# Editing an antibody Fv against a bacterial ferredoxin

The target was a bacterial ferredoxin, possibly a single domain of it.

Target sequence: MRVAEVSEIRPGTSKLVVGPFDKPMALFNVNGQIFAINAVCPHRGGPLAAGTLTGSVVGCPWHGWTFDVTTGQPDHPGGHSVAAYDVKVEGGVVYVGWLTR

Starting Fv, numbered sequentially along each chain: VH: QVQLVQSGAEVKKPGSSVKVSCEASGVTSNDYSLSWVRQAPGQGLEWMGGIVLLLGTTNYAQKFQGRVTITADGLTSTVYMELSRLRSEDTAVYFCARGLGGEESIASLFFIWGQGTMVTVSA VL: DIQMTQSPSSLSASVGDRVTITCRASQSVSNRLNWYQQKPGKAPSLLIFSISHSKSGVPSRFSGSGSGTDFTLTISSLQPEDFATYYCQQEYDDPSTFGQGTKVEIK

Folding the sequences together gives this model.
């Protein structure tokens, strides 16, 4: 599913998109590569697309839970994961899969 | 994108009730909230309340508490807003809108909106 | 309730002008401040969320800034399709509230 152009997402930045089944997804540009996770923080629903990205780790802006955007896994022991989605970039266009990893 | 499709315009008498539906036009997830926001003619936007679809949790603006009820039918992917004891100042366009879901975020950022339903209350 | 006050209520500007709309909250709303665009007869649409982040497809001429109680939406080079009413929204405290709107007219 086409969700964005790569030019909208500078390295180290994020974008909110609407994926398959109207899922709100957060896209992140990590050193030129695009990754996609669920936009909704599992803690209390904070917007991960507005989180601070440090390397490949995003911190939720509400309560600071952290996730590796390349895998959806928590950055610390005992944390919850978020769904990560397949991303394909073709011709400067970002596509996300409708299957959850 | 899956569209939110709302029921048609309604004309109501003071003291009556209205029930507006908001239906997803295709298969959607349930990991977001759905809110109702109204707009009186020539006026701004007013949040009325919402529901977290996964949890079934509702929250209503105090102004509407006791008059508004929001329910969801998971079988039909439809959310309803019912407003009772209508008065002329309830004349407005009523929008449903998807926001991020969560315990602290029923009214969190509205990224998909329905087309609106005009409700006119007149004697 | 948190009151959101927008300024100005309306403005007229020429294509290519830089337009600035301000939004002031009656108390801190942290970073939970969003902006919407609404064209006549249409539903609002999300432009900016969490002060300065955008949804995909929003033109880069739209930007948001601010903190705490004072927020700004900027249109760097106004286009004819930007004729609309703009609303800020706080989602920090219940009930969520909107500014009264700013109508942007193209000369």
């Amino acid at each position: 599913m086409r969700v964005a152009e790569v030019s909208e997402i500078r390295p180290g930045t994020s974008k909110l998109v609407v994926g398959p089944f109207d899922k709100p997804m957060a896209l992140f540009n990590v050193n030129g590569q695009i990754f996609a996770i669920n936009a909704v923080c599992p803690h209390r629903g904070g917007p991960l697309a507005a989180g601070t990205l440090t390397g490949s780790v995003v911190g939720c802006p509400w309560h600071g839970w952290t996730f590796d955007v390349t895998t959806g896994q928590p950055d610390h022991p005992g944390g919850h994961s978020v769904a990560a989605y397949d991303v394909k970039v073709e011709g400067g266009v970002v596509y996300v899969g409708w299957l959850t990893r | 994108q899956v569209q939110l499709v709302q029921s048609g315009a309604e004309v109501k008498k003071p003291g009556s009730s209205v029930k507006v539906s908001c239906e997803a036009s295709g298969v959607t997830s349930n990991d977001y909230s759905l809110s109702w926001v109204r707009q009186a003619p020539g006026q701004g936007l007013e949040w009325m309340g919402g529901i977290v679809l996964l949890l079934g949790t509702t929250n209503y603006a105090q102004k509407f508490q006791g008059r508004v009820t929001i329910t969801a039918d998971g079988l039909t992917s439809t959310v309803y807003m019912e407003l009772s004891r209508l008065r002329s100042e309830d004349t407005a366009v009523y929008f449903c809108a998807r926001g991020l879901g969560g315990e602290e975020s029923i009214a969190s950022l509205f990224f998909i909106w329905g087309q609106g339903t005009m409700v006119t209350v007149s004697a | 309730d948190i009151q959101m006050t927008q300024s100005p209520s309306s403005l007229s500007a020429s294509v290519g002008d830089r337009v600035t709309i301000t939004c002031r909250a009656s108390q801190s709303v942290s970073n939970r401040l969003n902006w919407y665009q609404q064209k006549p007869g249409k539903a609002p649409s999300l432009l900016i969320f969490s002060i300065s982040h955008s949804k995909s497809g929003v033109p880069s001429r739209f930007s948001g800034s601010g903190s705490g109680t004072d927020f700004t939406l900027t249109i760097s080079s106004l286009q004819p399709e930007d004729f609309a009413t703009y609303y800020c929204q706080q989602e920090y405290d219940d009930p969520s509230t909107f500014g009264q709107g700013t109508k942007v007219e193209i000369k």

Every structure and binding effect here was computed, and only experiments could confirm them.

## 1. H:R98G/H:F111M/L:N31D/L:S54L

We began with H:R98G/H:F111M/L:N31D/L:S54L, and the modelled interface deteriorated sharply. H: and L: mark the heavy and light chains; unprefixed residues belong to the target.

In CDR-H3, H:Arg98 had formed a salt bridge with Asp22, while H:Phe111 lay against Val18 and Pro24. L:Ser54 in CDR-L2 had hydrogen-bonded to Lys15 and the Leu16 backbone, and L:Asn31 in CDR-L1 only grazed Pro61. The variant could not be placed reliably, perhaps because it gave up a charge pair, a ring and a hydroxyl together. We kept the starting design.

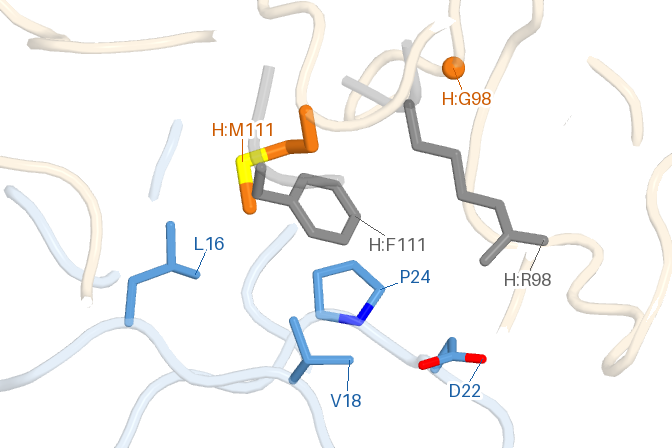
H:F111M and H:R98G near Val18, Asp22 and Pro24, with old side chains gray, new ones orange and target residues blue. These views use one predicted model apiece and draw its polar contacts as dashes; the text follows the consensus of the predictions, so the two can differ.

## 2. H:E104I/L:H53Y

With H:E104I/L:H53Y, predicted affinity stayed about level. H:Glu104 in CDR-H3 had paired with Arg44 and touched Trp62; isoleucine held neither, and neighbouring H:Glu103 lost its Arg44 salt bridge too. In CDR-L2, tyrosine met Ala50 as histidine had. New contacts from H:Arg98 to the Asp22 backbone and from L:Phe49 to Pro47 may have compensated, or the Arg44 bridges may have contributed little. Neither edit was retained.

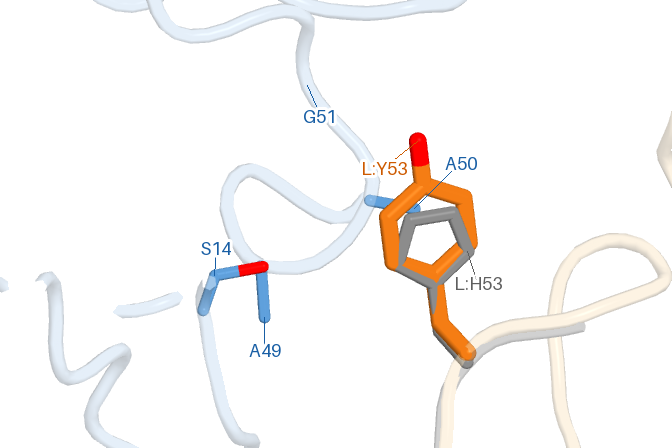
L:H53Y beside Ala49 and Ala50.

## 3. H:R98T/H:S105D/L:H53Y

The combination H:R98T/H:S105D/L:H53Y was expected to reduce affinity greatly, and we dropped it. No dependable binding arrangement emerged. Threonine could not replace the H:Arg98 salt bridge to Asp22, and aspartate put a charge where H:Ser105 in CDR-H3 had touched Trp62. We had just seen L:Tyr53 tolerated, so suspicion fell on the heavy-chain edits.

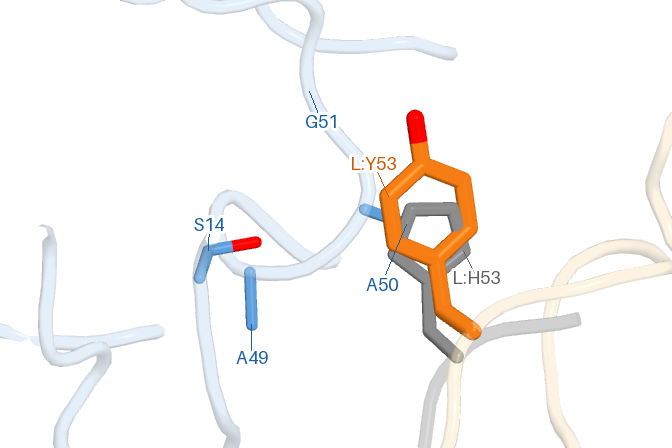
L:H53Y with Ser14, Ala49, Ala50 and Gly51.

## 4. H:R98F/H:I112V/L:N31S/L:F49R

Under H:R98F/H:I112V/L:N31S/L:F49R, the modelled interface deteriorated severely, leaving the Fv's position uncertain. H:Arg98 and H:Ile112 in CDR-H3 had both contacted Asp22, whereas L:Asn31 had hardly reached the target. The framework residue L:Phe49 had covered Leu16, Ala49 and Ala50, a nonpolar patch that probably suited arginine poorly. All three variants replacing H:Arg98 had now been rejected, although none tested that change alone.

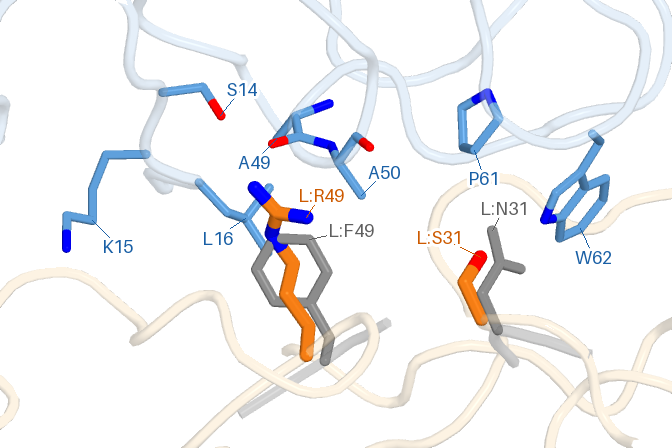
L:F49R and L:N31S, laid onto the earlier design's pose, with Leu16, Ala49, Ala50 and Pro61.

## 5. H:L54S/H:L100F/L:K55F

Next came H:L54S/H:L100F/L:K55F, and the modelled interface improved. H:Leu100 in CDR-H3 had touched Pro24, Val40 and Pro47; phenylalanine kept these and also reached Leu16, Ala39 and Gly46. In CDR-L2, L:Lys55 had only skimmed the target, but its replacement settled against Leu16 and Val18. H:54 in CDR-H2 made no lasting contact in either form.

Together, the rings plausibly buried enough nonpolar surface to outweigh the hydrogen bonds lost at L:Ser54 and L:Gly57. All three edits entered the running best.

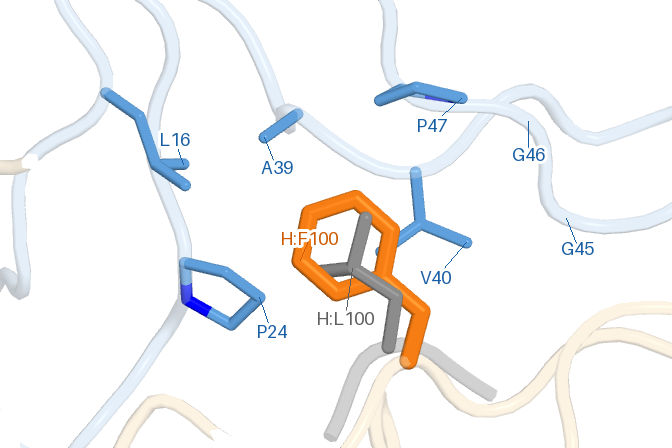
H:L100F among Leu16, Pro24, Ala39, Val40 and Pro47.

## 6. H:E103F/L:R32E/L:E91L

A steep fall in predicted affinity followed H:E103F/L:R32E/L:E91L, which we left behind. H:Glu103 had formed a salt bridge with Arg44. L:Arg32 in CDR-L1 had rested against Trp62, which L:Glu91 in CDR-L3 just brushed. Arginine often sits well against an aromatic ring, so reversing its charge may have hurt, but there was no trustworthy complex to inspect.

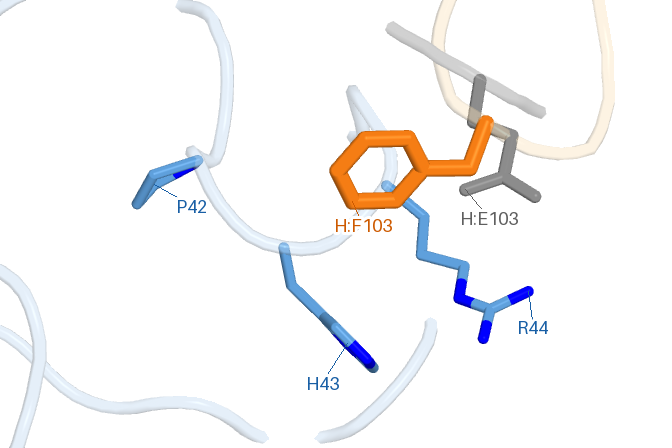
H:E103F, laid onto the earlier design's pose, near Pro42, His43 and Arg44.

## 7. H:S29N/L:N31D/L:R32P

For H:S29N/L:N31D/L:R32P, the modelled interface deteriorated badly, with no convincing placement, and the running best stood. H:Ser29 in CDR-H1 had been only marginally in touch with Lys23, as had L:Asn31 with Pro61 and Trp62. The firm contact at stake was again L:Arg32 against Trp62. Proline lacks that long side chain and might also have distorted CDR-L1.

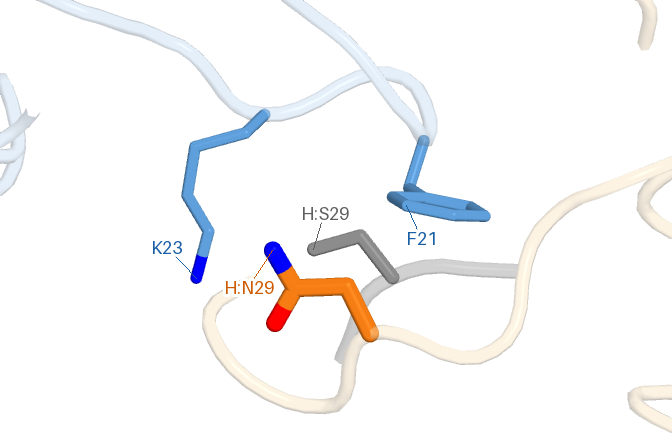
H:S29N next to Phe21 and Lys23.

## 8. H:D31E/L:S50V

The pair H:D31E/L:S50V was expected to reduce affinity and was not adopted. In CDR-H1, the longer acid kept the Lys23 salt bridge but exchanged contact with Pro24 for a hydrogen bond to Asn38. In CDR-L2, valine sat more firmly against Ala50 than serine had. Elsewhere, H:Glu104 lost touch with Trp62. These modest shifts did not clearly explain the decline.

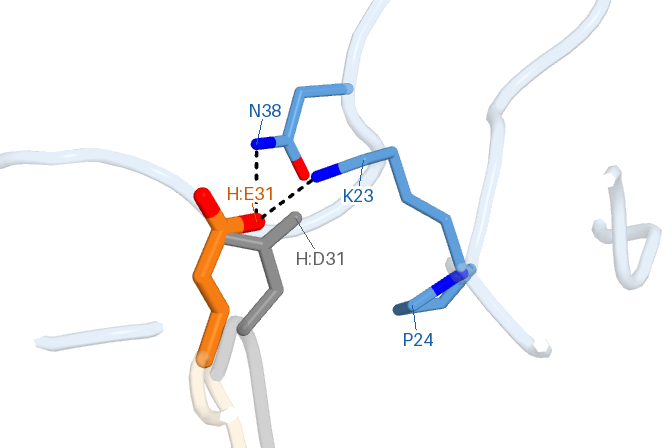
H:D31E with Lys23, Pro24 and Asn38.

## 9. H:V27S/H:F100Y

H:V27S/H:F100Y made the modelled interface deteriorate markedly, so both edits were discarded. In CDR-H1, serine largely gave up valine's contact with Phe21. Tyrosine at H:100 retained only Val40 and Pro47 of phenylalanine's partners, while H:Ser105 came away from Trp62 and H:Leu109 from Pro47. The added hydroxyl may have fitted poorly in this nonpolar site, though the loss at Phe21 could also have mattered.

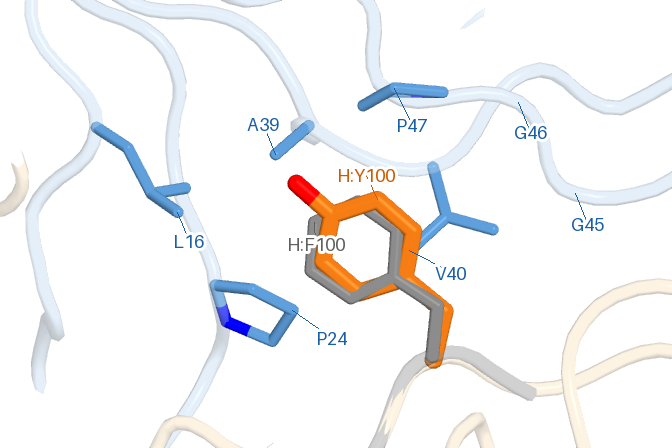
H:F100Y among Leu16, Pro24, Val40 and Pro47.

## 10. H:D31E/H:G101R

Predicted affinity dropped a long way with H:D31E/H:G101R. H:Glu31 behaved as before, engaging Lys23 and Asn38. In CDR-H3, H:Gly101 had grazed Val40; arginine instead skirted Arg44 and Gly45. Despite some gains elsewhere, H:Glu104 and H:Ser105 both left Trp62. A bulky positive side chain near Arg44 may have unsettled the loop. The running best was unchanged.

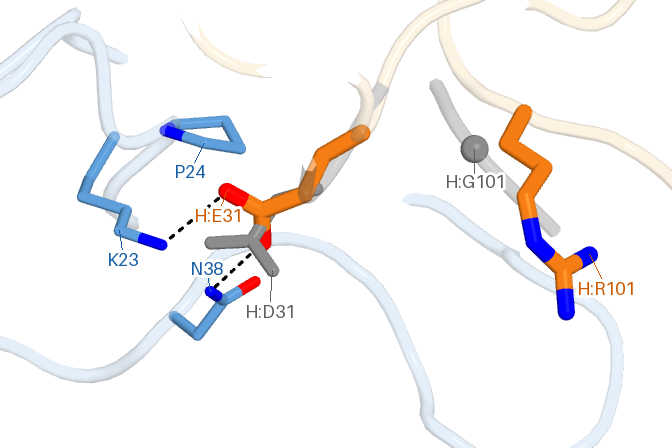
H:D31E and H:G101R, shown with Lys23, Pro24 and Asn38.

## 11. H:D31E/H:I106A/L:F49L/L:S50V

With H:D31E/H:I106A/L:F49L/L:S50V, the modelled interface improved, and all four edits joined the running best. H:Glu31 held Lys23 and now touched Val40, while L:Val50 met Ala50. L:Leu49 kept Leu16 but gave up Pro47, Ala49 and Ala50. H:106 in CDR-H3 had no stable target contact before or after. L:Asn31 gained a hydrogen bond to the Pro61 backbone and L:Ser54 regained one to Lys15, although H:Glu104 and H:Ser105 lost Trp62.

Recall that two of these edits had fared worse in variant 8. Adding H:I106A and L:F49L reversed that result, perhaps because smaller side chains let the loops settle differently, but we could not separate their contributions.

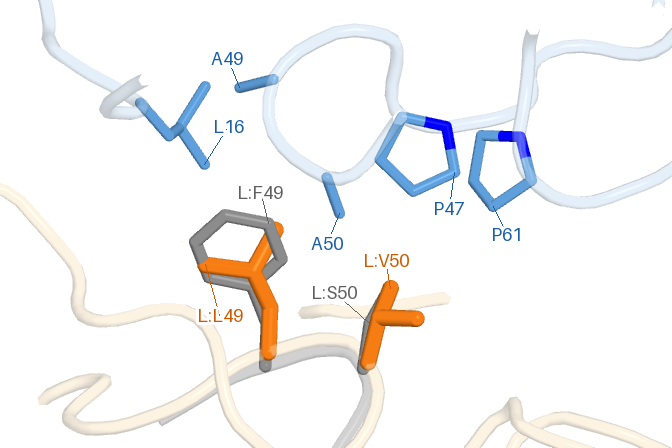
L:F49L and L:S50V beside Leu16, Pro47, Ala49 and Ala50.

## 12. H:Y32D/H:E104D

H:Y32D/H:E104D left the modelled interface about as good as before. H:Tyr32 in CDR-H1 had hydrogen-bonded to the Asp22 backbone and leaned on Pro24; aspartate kept only a faint contact with Pro24. The shorter acid at H:104 preserved the Arg44 salt bridge. The tyrosine's contacts seemed dispensable in this setting, but neither edit was carried forward.

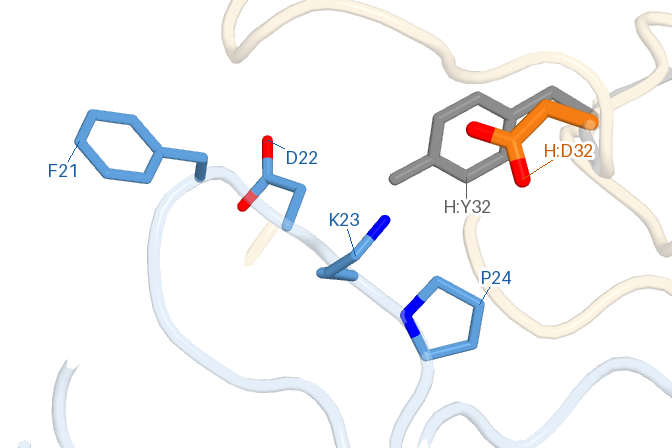
H:Y32D near Asp22 and Pro24.

## 13. H:F100L/H:A106I/H:L109G/L:V50S

We then saw H:F100L/H:A106I/H:L109G/L:V50S, which was expected to reduce affinity substantially. Leucine at H:100 lost Ala39 and Pro47, and glycine at H:109 removed another CDR-H3 contact with Pro47. L:Ser50 scarcely reached Ala50, L:Leu49 left Leu16, and H:106 still had no steady partner. H:Ser105 recovered Trp62, but the thinner cover over the nonpolar patch probably counted for more. We kept none of these edits.

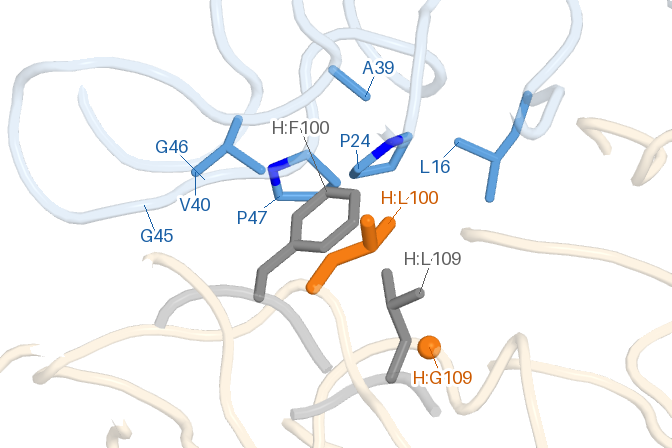
H:F100L and H:L109G with Pro24, Ala39, Val40 and Pro47.

## 14. H:F100G/H:F111K/L:S54D/L:F55E

The modelled interface deteriorated drastically under H:F100G/H:F111K/L:S54D/L:F55E, and the variant, lacking a credible binding position, was set aside. The three phenylalanines had jointly covered Leu16, Val18, Pro24 and nearby loop residues, while L:Ser54 had bonded to Lys15. Glycine would leave a gap, and charged groups would be costly to bury against such a surface.

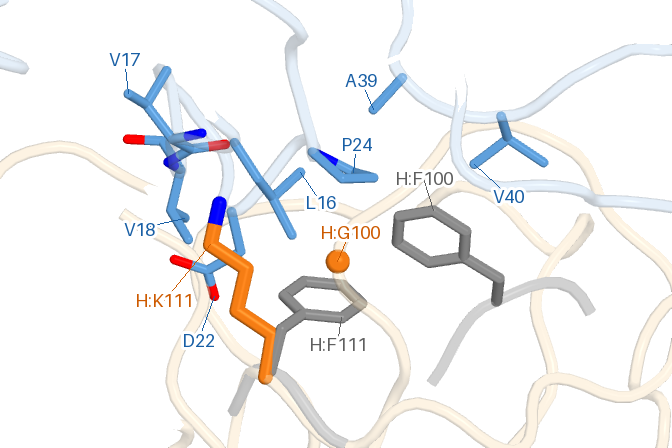
H:F100G and H:F111K, laid onto the earlier design's pose, near Leu16, Val18, Pro24 and Val40.

## 15. H:E31D/H:F111Y/L:N31Q/L:L49F

Expected affinity hardly moved with H:E31D/H:F111Y/L:N31Q/L:L49F, so the running best remained. H:Asp31 kept the Lys23 salt bridge, and H:Tyr111 preserved the contacts with Val18 and Pro24. L:Gln31 maintained the bond to Pro61 and reached Trp62, as did L:Val50. L:Phe49 recovered Pro47, Ala49 and Ala50. However, H:Leu109 lost Pro47 and L:Ser54 lost Lys15, so gains and losses may have cancelled.

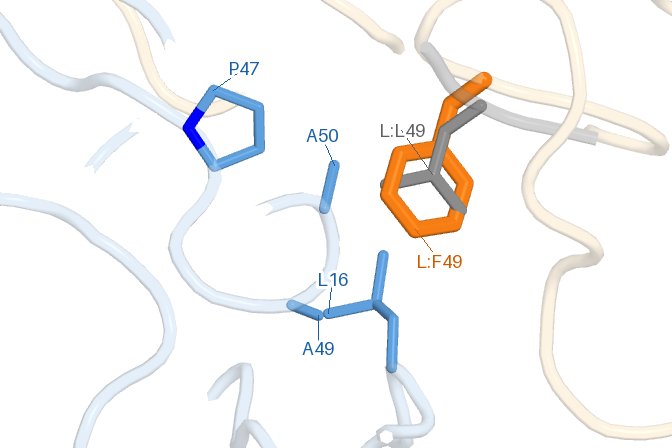
L:L49F with Leu16, Pro47, Ala49 and Ala50.

## 16. H:F100Q/L:R32W/L:H53V/L:S54F

H:F100Q/L:R32W/L:H53V/L:S54F brought a large loss of predicted affinity and went no further. Glutamine put a polar amide where H:Phe100 had filled the nonpolar site. The light-chain edits replaced the residues meeting Trp62, Ala50 and Lys15, respectively. Losing the H:100 ring was a plausible cause, but the complex was too uncertain to apportion blame.

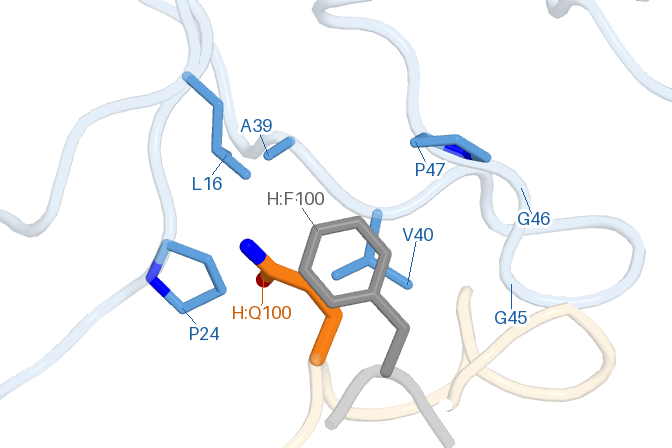
H:F100Q, laid onto the earlier design's pose, among Leu16, Pro24, Val40 and Pro47.

## 17. H:T58A/L:N31Q

The pair H:T58A/L:N31Q was expected to enhance affinity and became part of the running best. H:58 in CDR-H2 made no persistent target contact either way. Glutamine, one methylene longer than asparagine, kept the hydrogen bond to the Pro61 backbone while also lying against Trp62, and L:Val50 gained Trp62 too. We had seen these gains in variant 15, but here they came without accompanying losses. That pointed to the glutamine, although an indirect effect of H:T58A remained possible.

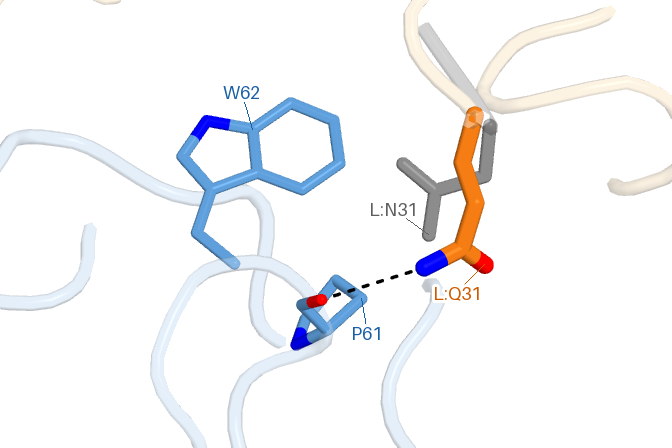
L:N31Q beside Pro61 and Trp62.

## 18. H:F100V/H:F111K/L:F55Y

With H:F100V/H:F111K/L:F55Y, the modelled interface deteriorated heavily and no reliable complex was obtained. Valine was probably too small to span the site from Leu16 to Pro47. Lysine again brought charge to Val18 and Pro24, and tyrosine added a hydroxyl where L:Phe55 had met Leu16 and Val18. The edits were rejected together.

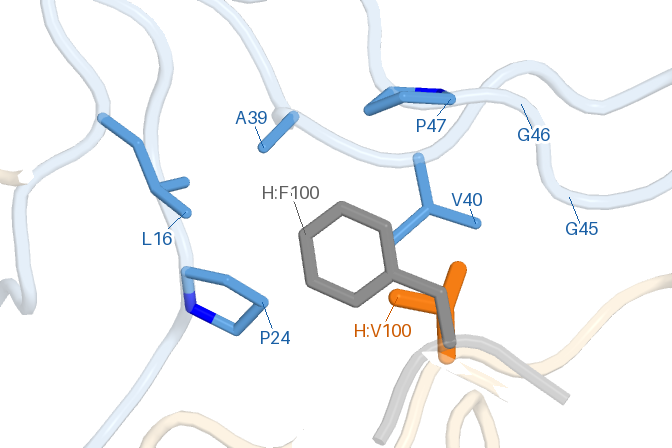
H:F100V, laid onto the earlier design's pose, among Leu16, Pro24, Val40 and Pro47.

## What the predictions favored

The overall best was variant 17, with a confidently modelled interface and far better predicted binding than the start. It carried H:D31E/H:L54S/H:T58A/H:L100F/H:I106A and L:N31Q/L:F49L/L:S50V/L:K55F.

Final sequence: VH: QVQLVQSGAEVKKPGSSVKVSCEASGVTSNEYSLSWVRQAPGQGLEWMGGIVLSLGTANYAQKFQGRVTITADGLTSTVYMELSRLRSEDTAVYFCARGFGGEESAASLFFIWGQGTMVTVSA VL: DIQMTQSPSSLSASVGDRVTITCRASQSVSQRLNWYQQKPGKAPSLLILVISHSFSGVPSRFSGSGSGTDFTLTISSLQPEDFATYYCQQEYDDPSTFGQGTKVEIK

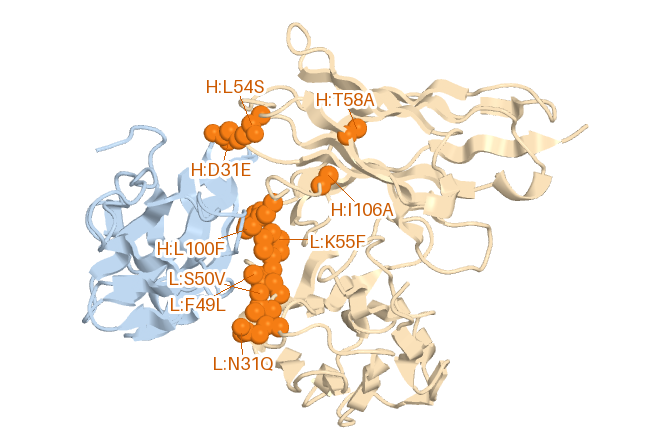
The whole final complex, with the target pale blue, the binder pale orange and side chains that differ from the start as orange spheres.

So what did this target want? Above all, the predictions favored nonpolar cover over the strand residues Leu16, Val18 and Pro24 and the loop residues Val40, Pro47 and Ala50. That meant phenylalanine at H:100 and L:55, an aromatic ring at H:111, and aliphatic support from H:Leu109 and L:Val50. L:49 accommodated leucine or phenylalanine.

Around that core, they favored an acid at H:31 for Lys23, H:Val27 against Phe21, L:Ser54 for Lys15, and L:Gln31 with L:Arg32 at the Pro61–Trp62 loop. The Arg44 salt bridges appeared less important. Keeping H:Arg98 looked prudent, although its Asp22 bridge was not among the final contacts.

Since edits always came in groups, these preferences remained inferences. The predictions argued most consistently against making H:100 smaller or more polar, placing charges on the nonpolar patch, and replacing L:Arg32.